Interviewer: The target is Gar1, an H/ACA RNA-protein complex protein from Nitrososphaerota, possibly just one domain: MEEVGTVLRRARSGMVIVKLKREPKEGQVLCDSKGRPVGKVVEVFGPVRSPYASLMPKTDRVEGLLGEKVFTRD

The starting design is a nanobody, numbered sequentially along its chain: QVQLQESGGGLVQAGGSLRLSCAASGSNPVSYFIDWDRQAPGKQRELVATISYRGRIKYADSVKGRFTISRDNAKNTVYLQMNSLKPEDTAVYYCNAMSIDEGDELVVYWGQGTQVTVSS

Structure prediction before any mutation:
Amino acid sequence: MEEVGTVLRRARSGMVIVKLKREPKEGQVLCDSKGRPVGKVVEVFGPVRSPYASLMPKTDRVEGLLGEKVFTRD
Amino acid sequence: QVQLQESGGGLVQAGGSLRLSCAASGSNPVSYFIDWDRQAPGKQRELVATISYRGRIKYADSVKGRFTISRDNAKNTVYLQMNSLKPEDTAVYYCNAMSIDEGDELVVYWGQGTQVTVSS
Repeated sequence: MEEVGTVLRRARSGMVIVKLKREPKEGQVLCDSKGRPVGKVVEVFGPVRSPYASLMPKTDRVEGLLGEKVFTRD
Repeated sequence: QVQLQESGGGLVQAGGSLRLSCAASGSNPVSYFIDWDRQAPGKQRELVATISYRGRIKYADSVKGRFTISRDNAKNTVYLQMNSLKPEDTAVYYCNAMSIDEGDELVVYWGQGTQVTVSS
């Protein structure tokens, strides 16, 4: 698994906001450190030097993920 | 820093329409998510509608089919078209915007609100 970024917060829409270390593909599913799905990338935004992503959640435990890393399988 | 200014509120008869605007200004007024909330007297603030930078939209169930959110990124302005208004839509309507400041941190800005009053 390759580290993509860190979960920062949940947007008012319900989307999970991630501060990116690596830019994922739109539609890619990101996982926690145990490989459990966190969410699907819906858009990448922010400045090129400091990008963010919004994820459609695939878990109801988002509050337990705040501050935690998210990964791809590659 | 970003400032948000709501406008377009007022008094309207039930069944009528209003168009709210939320204009962002400042040195770098790019807003990535913009939400409309409302708060009626004695009630908790509730989310009405949200729009992302690329136009992904979500509405509260109570306003679906009646309200339409849109944005004009060139003007840094978001609109809420409110049709078929009901007395229960009476509230102060607030916009808020999630933006990224010069230090690369997510920051949320709030407007001061605009009153919408729907008479029966």

How does it sit?

Designer: All structures and binding outcomes here are computed, and none is measured. In CDR1, the binder's Y32 and F33 lie against target F45. In CDR2, its S52 hydrogen-bonds to target E43, and its K58 to the backbone of target S13. CDR3 reaches target R9, A11, P47 and Y52, while framework D37 forms a salt bridge with target R12.

Interviewer: The first candidate has D35T, I100Q and V108I. Binder D35 rests against target R12, I100 meets target P47 and Y52, and V108 grazes target R9. Does predicted binding improve?

Designer: No, it declines, and the candidate has no reliable placement. Losing an acid near arginine or making a hydrophobic contact polar could each be responsible. The start remains the working design.

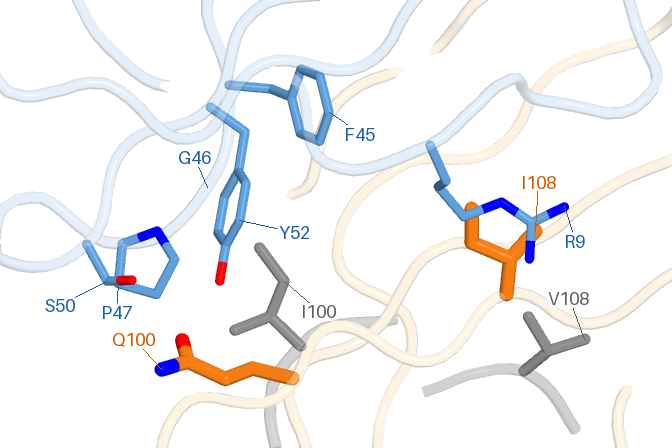
I100Q and V108I near target R9, P47 and Y52, with old side chains gray, new ones orange and target residues blue. In every panel, a dashed line is a polar contact in that particular model; the text goes by what most predictions agree on, which may be fewer bonds.

Interviewer: Next come F33W, D35T and E105Q. Binder F33 lies against target I17 and F45, D35 meets target R12, and E105 brushes target Y52. Could these weaken the interaction?

Designer: Yes, they likely do, so they are dropped. The pose is uncertain. Tryptophan may be too bulky here, but D35T is an equal suspect.

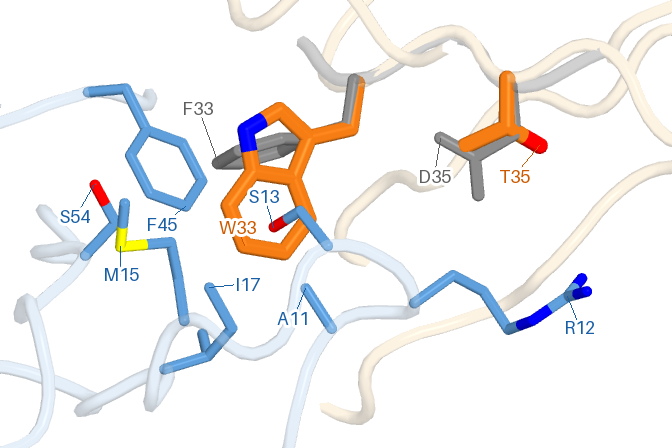
F33W and D35T laid onto the earlier pose, near target R12, I17 and F45.

Interviewer: What is the effect of F33L, E105S and L106D? Binder F33 covers target I17 and F45, while L106 and, faintly, E105 touch target Y52.

Designer: Negative, by prediction, with no dependable pose. Removing an aromatic ring and putting a charge in place of leucine may both cost hydrophobic contact. We keep the start.

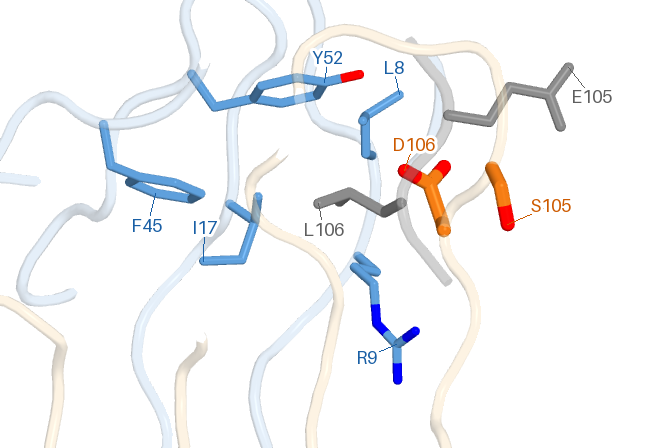
L106D and E105S laid onto the earlier pose, near target I17, F45 and Y52.

Interviewer: Take Y53R, L106A and V108W. Binder Y53 skims target E43, L106 leans on target Y52, and V108 grazes target R9. Is modelled binding better?

Designer: No, it is worse, so none stays. The placement is too uncertain to read contacts, though alanine offers less hydrophobic surface and tryptophan needs much more room.

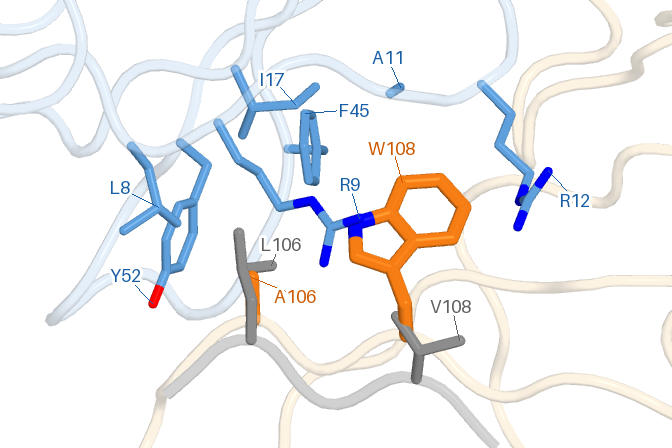
L106A and V108W near target R9, R12 and Y52.

Interviewer: Could E105S alone, in CDR3, weaken the interaction? The glutamate only brushes target Y52.

Designer: Unlikely; predicted binding stays similar. Serine makes the same faint contact, which suggests this substitution was not the main trouble alongside F33L and L106D. The working design keeps E105.

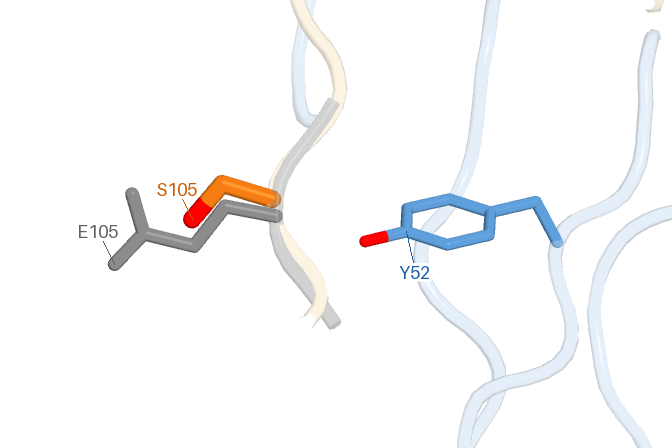
E105S beside target Y52.

Interviewer: What do D35W, M98W and I100S do? Binder D35 meets target R12, M98 touches target R9 and A11, and I100 touches target P47 and Y52.

Designer: The computed effect is negative, and they are set aside. No pose can be trusted. The tryptophans may crowd the interface, while serine gives up a hydrophobic side chain.

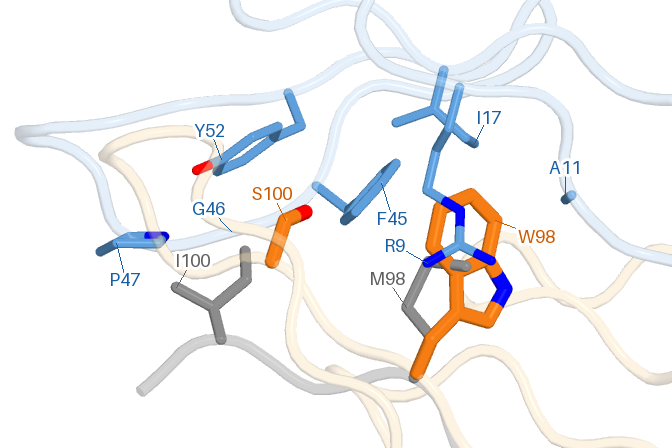
M98W and I100S laid onto the earlier pose, near target R9, A11, P47 and Y52.

Interviewer: Now Y32R, D35K, S52I and R54K. Binder Y32 meets target F45 and G46, D35 meets target R12, S52 hydrogen-bonds to target E43, and R54 touches E43 and pairs with target E26. Does predicted binding improve?

Designer: No, it falls, without a convincing pose, so we keep the start. Lysine at 35 could repel target R12, and isoleucine cannot replace serine's hydrogen bond, but neither is tested separately.

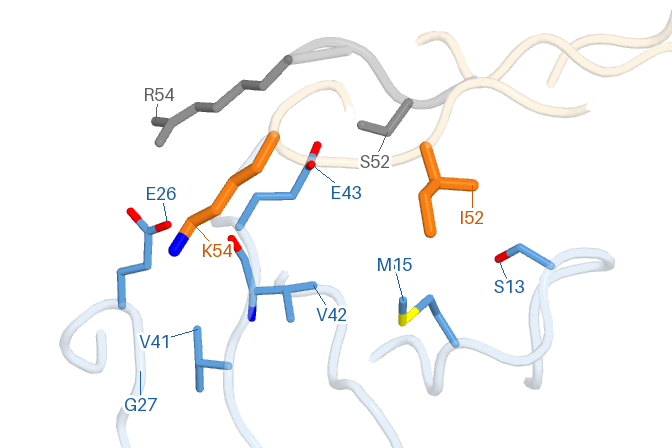
R54K and S52I laid onto the earlier pose, near target E26, V42 and E43.

Interviewer: Could Y32W, D35S, K58Q and D104N weaken the interaction? Binder Y32 meets target F45 and G46, D35 target R12, K58 target S13, and D104 target S50 and Y52.

Designer: Yes, they probably weaken it, and are discarded. The placement is again unreliable, leaving no contacts to explain the result.

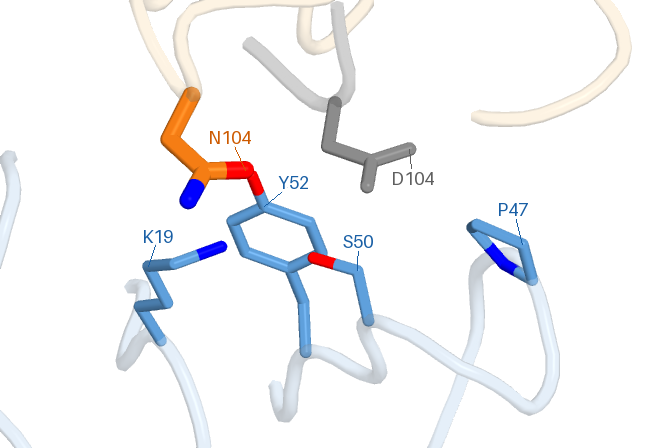
D104N laid onto the earlier pose, near target K19, S50 and Y52.

Interviewer: What is the effect of S31L? This CDR1 serine has no lasting contact with the target.

Designer: Positive, in the prediction, and it enters the working design. Leucine makes no lasting contact either, so contacts don't explain the gain. It might influence the loop's shape.

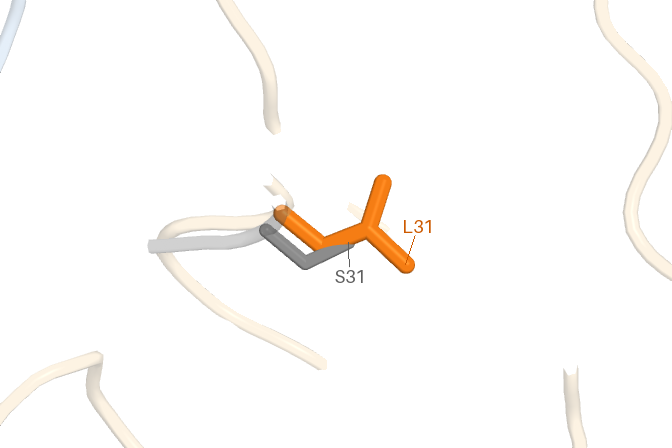
S31L, with no target residue close enough to draw.

Interviewer: On that design, consider R54K, G103D and V108D. Binder R54 pairs with target E26 and touches target E43, G103 makes no stable contact, and V108 grazes target R9. Does modelled binding improve?

Designer: Yes, and all three carry forward. D108 forms a salt bridge with target R9. K54 gives up E26 for a backbone hydrogen bond with E43, and D103 stays clear of the target. The new charge pair is a plausible cause, though it isn't isolated.

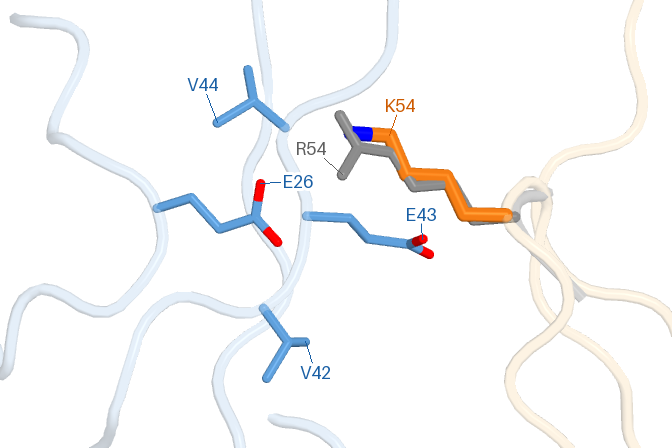
R54K near target E26, E43 and V44.

Interviewer: Could R56K, I100L and D104N weaken the interaction? Binder R56 touches target V42, I100 now spans target F45, P47 and Y52, and D104 meets target S50 and Y52.

Designer: Yes, they likely do, so the working design stands. K56 adds target M15, and N104 makes backbone hydrogen bonds with target S50 and Y52, but L100 retains only P47. Isoleucine's branching may fit that aromatic patch better.

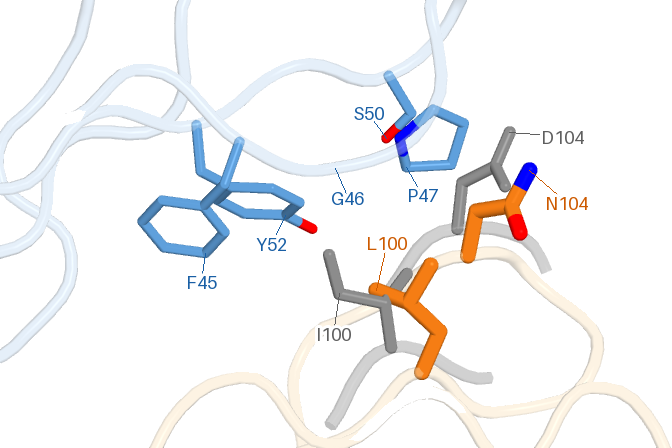
D104N and I100L near target F45, P47, S50 and Y52.

Interviewer: What about V30I, D35N, Y53L and M98E? Binder V30 has no stable contact, D35 meets target R12, Y53 skims target E43, and M98 touches target R9, I17 and F45.

Designer: The predicted effect is positive, and all four are kept. The pose shifts. I30 and L53 reach target F45, with I30 also on target Y52. E98 forms a salt bridge with target R9 and a hydrogen bond to the backbone of target R12, which N35 only grazes. Hydrophobic groups on the aromatics and an acid by the arginines probably share the credit. Evidently position 35 need not be acidic in this setting.

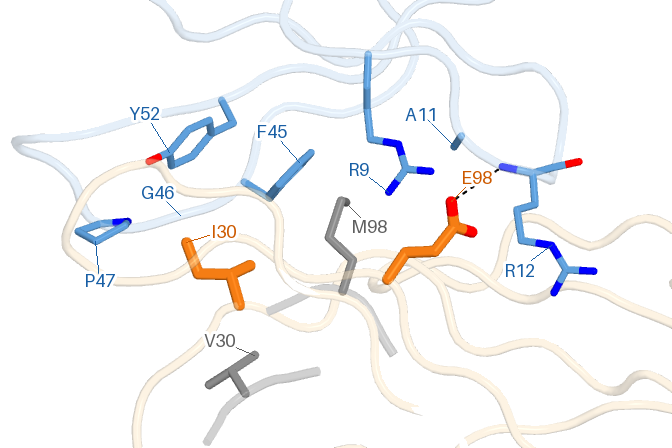
M98E and V30I near target R9, R12, F45 and Y52.

Interviewer: Binder F33 now lies against target A11, S13 and M15. Does F33R improve computed binding?

Designer: No, it declines sharply, so F33 stays. Arginine keeps only S13. The binder also loses E98's salt bridge and Y32's hydrogen bond to target R9, and L53's contact with target F45. A flexible cation probably suits this uncharged patch near the target's arginines far less than a ring does.

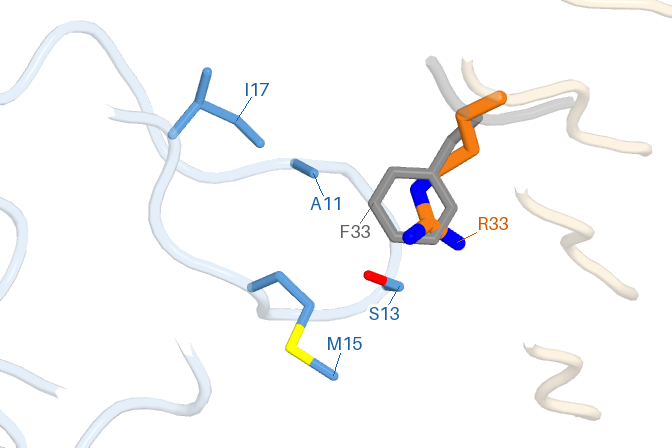
F33R near target A11, S13 and M15.

Interviewer: Could L106T and D108I weaken the interaction? Binder L106 rests on target L8 and R9, and D108 pairs with that R9.

Designer: Yes, they are expected to, and both are dropped. T106 hydrogen-bonds to R9, but I108 merely brushes target R12, and binder I30 leaves target F45 and Y52. The hydrogen bond may not repay the lost salt bridge.

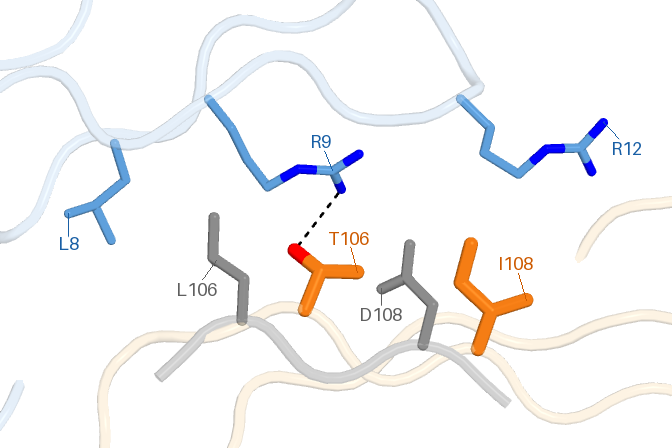
L106T and D108I near target L8, R9 and R12.

Interviewer: What is the effect of Y32F, F33V, S52L and L106R? Binder Y32 hydrogen-bonds to target R9 and touches target I17 and F45. F33 covers target A11, S13 and M15, S52 bonds to target E43, and L106 meets target L8 and R9.

Designer: Negative, as modelled, so the working design is unchanged. F32 keeps I17 and F45, but V33 hardly reaches S13, and L52 touches M15 and E43 without the hydrogen bond. R106 brings positive charge close to target R12, and binder E98 loses its salt bridge. Repulsion and the missing ring at 33 are both plausible causes.

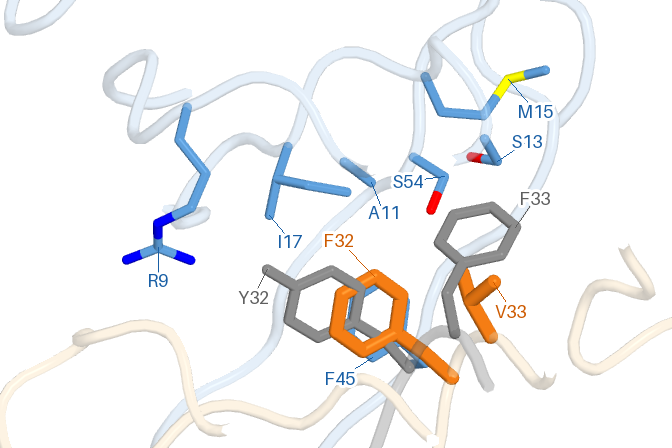
Y32F and F33V near target R9, S13, I17 and F45.

Interviewer: Now pair Y32F with I57T. Binder Y32 has those same contacts with target R9, I17 and F45, and I57, in CDR2, has no steady partner. Does predicted binding improve?

Designer: Yes, and both are adopted. F32 stays against I17 and F45 without bonding to R9, so the hydroxyl appears dispensable. T57 has no steady partner either, and the contacts leave the gain unexplained.

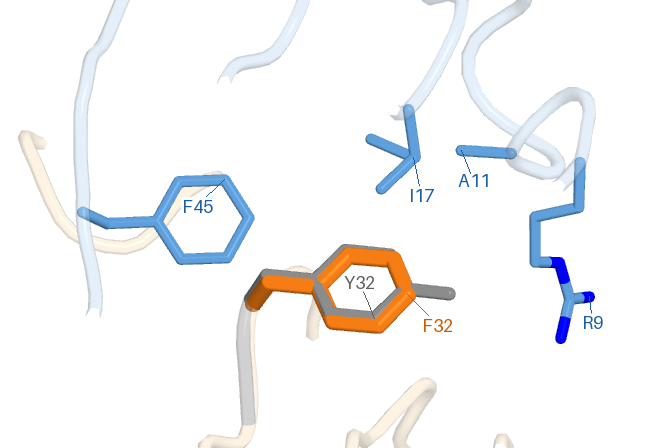
Y32F near target R9, I17 and F45.

Interviewer: Could F33Y and L106V weaken the interaction? Binder F33 sits against target A11, S13 and M15, and L106 against target R9.

Designer: Unlikely; they should strengthen it, by prediction, and both join the working design. Y33 loses M15 but keeps A11 and S13, adding a hydrogen bond to S13. V106 still touches R9. A ring with a polar tip may suit this spot, although valine could also contribute.

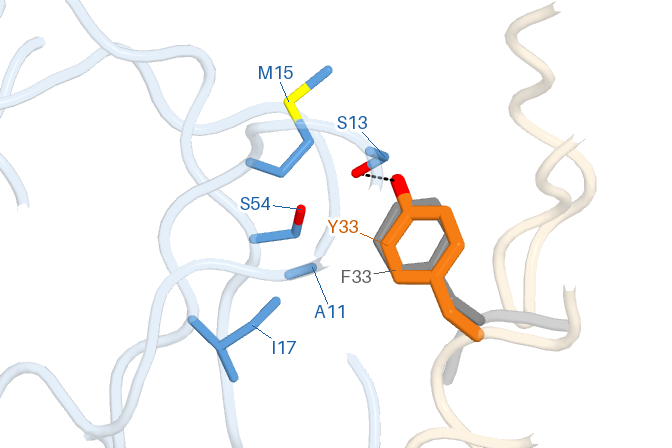
F33Y near target A11, S13 and M15.

Interviewer: What is the effect of E102D? This CDR3 glutamate makes no lasting target contact.

Designer: Neutral, as computed, so E102 stays. Aspartate makes none either, and shortening an unengaged acid would be expected to matter little.

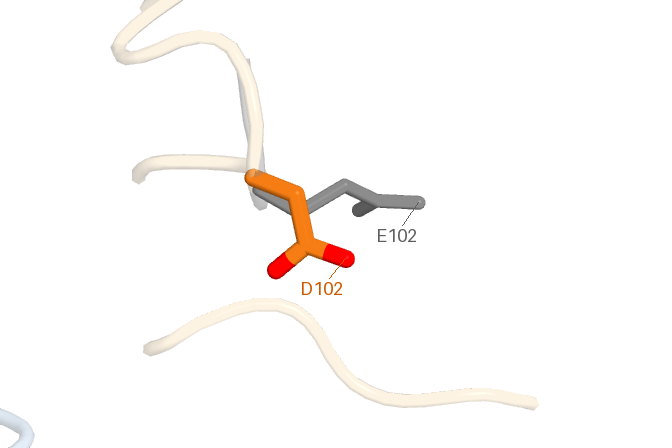
E102D, with no target residue close enough to draw.

Interviewer: Which design comes out best overall?

Designer: The working design that gained F33Y and L106V. It has a confidently modelled interface and is predicted to bind far better than the start: QVQLQESGGGLVQAGGSLRLSCAASGSNPILFYINWDRQAPGKQRELVATISLKGRTKYADSVKGRFTISRDNAKNTVYLQMNSLKPEDTAVYYCNAESIDEDDEVVDYWGQGTQVTVSS

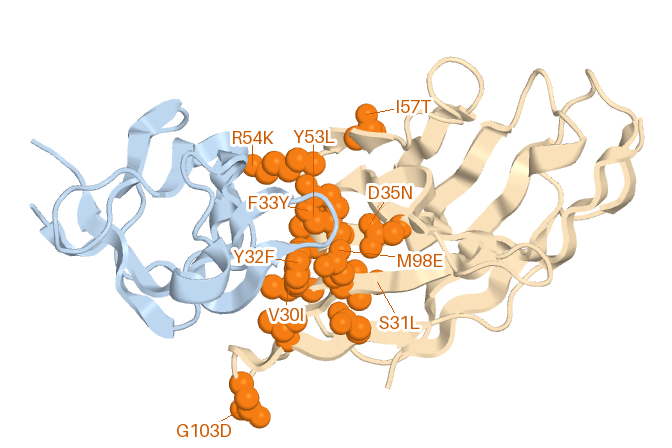
The final complex, with the target pale blue, the binder pale orange and side chains that differ from the start as orange spheres.

Interviewer: What does this target want from a binder?

Designer: The predictions favor acids around its arginines: binder E98 and D108 for target R9, and D37 for target R12, which binder L47, N96 and W110 also touch. They favor hydrophobic side chains over target I17, F45 and Y52, supplied by binder I30, F32, L53 and I100. Position 33 suits phenylalanine or tyrosine, lying against target A11 and S13.

Polar partners complete the modelled interface. Binder S52, K54 and R56 gather around target E43, binder K58 bonds to the backbone of target S13, and binder D104 pairs with target K19.

The clearest thing to avoid is arginine at 33. With less certainty, because those substitutions come in groups, the predictions also disfavor positive charge near target R12, small side chains at 33, replacing S52 or I100, and giving up the acid at 108.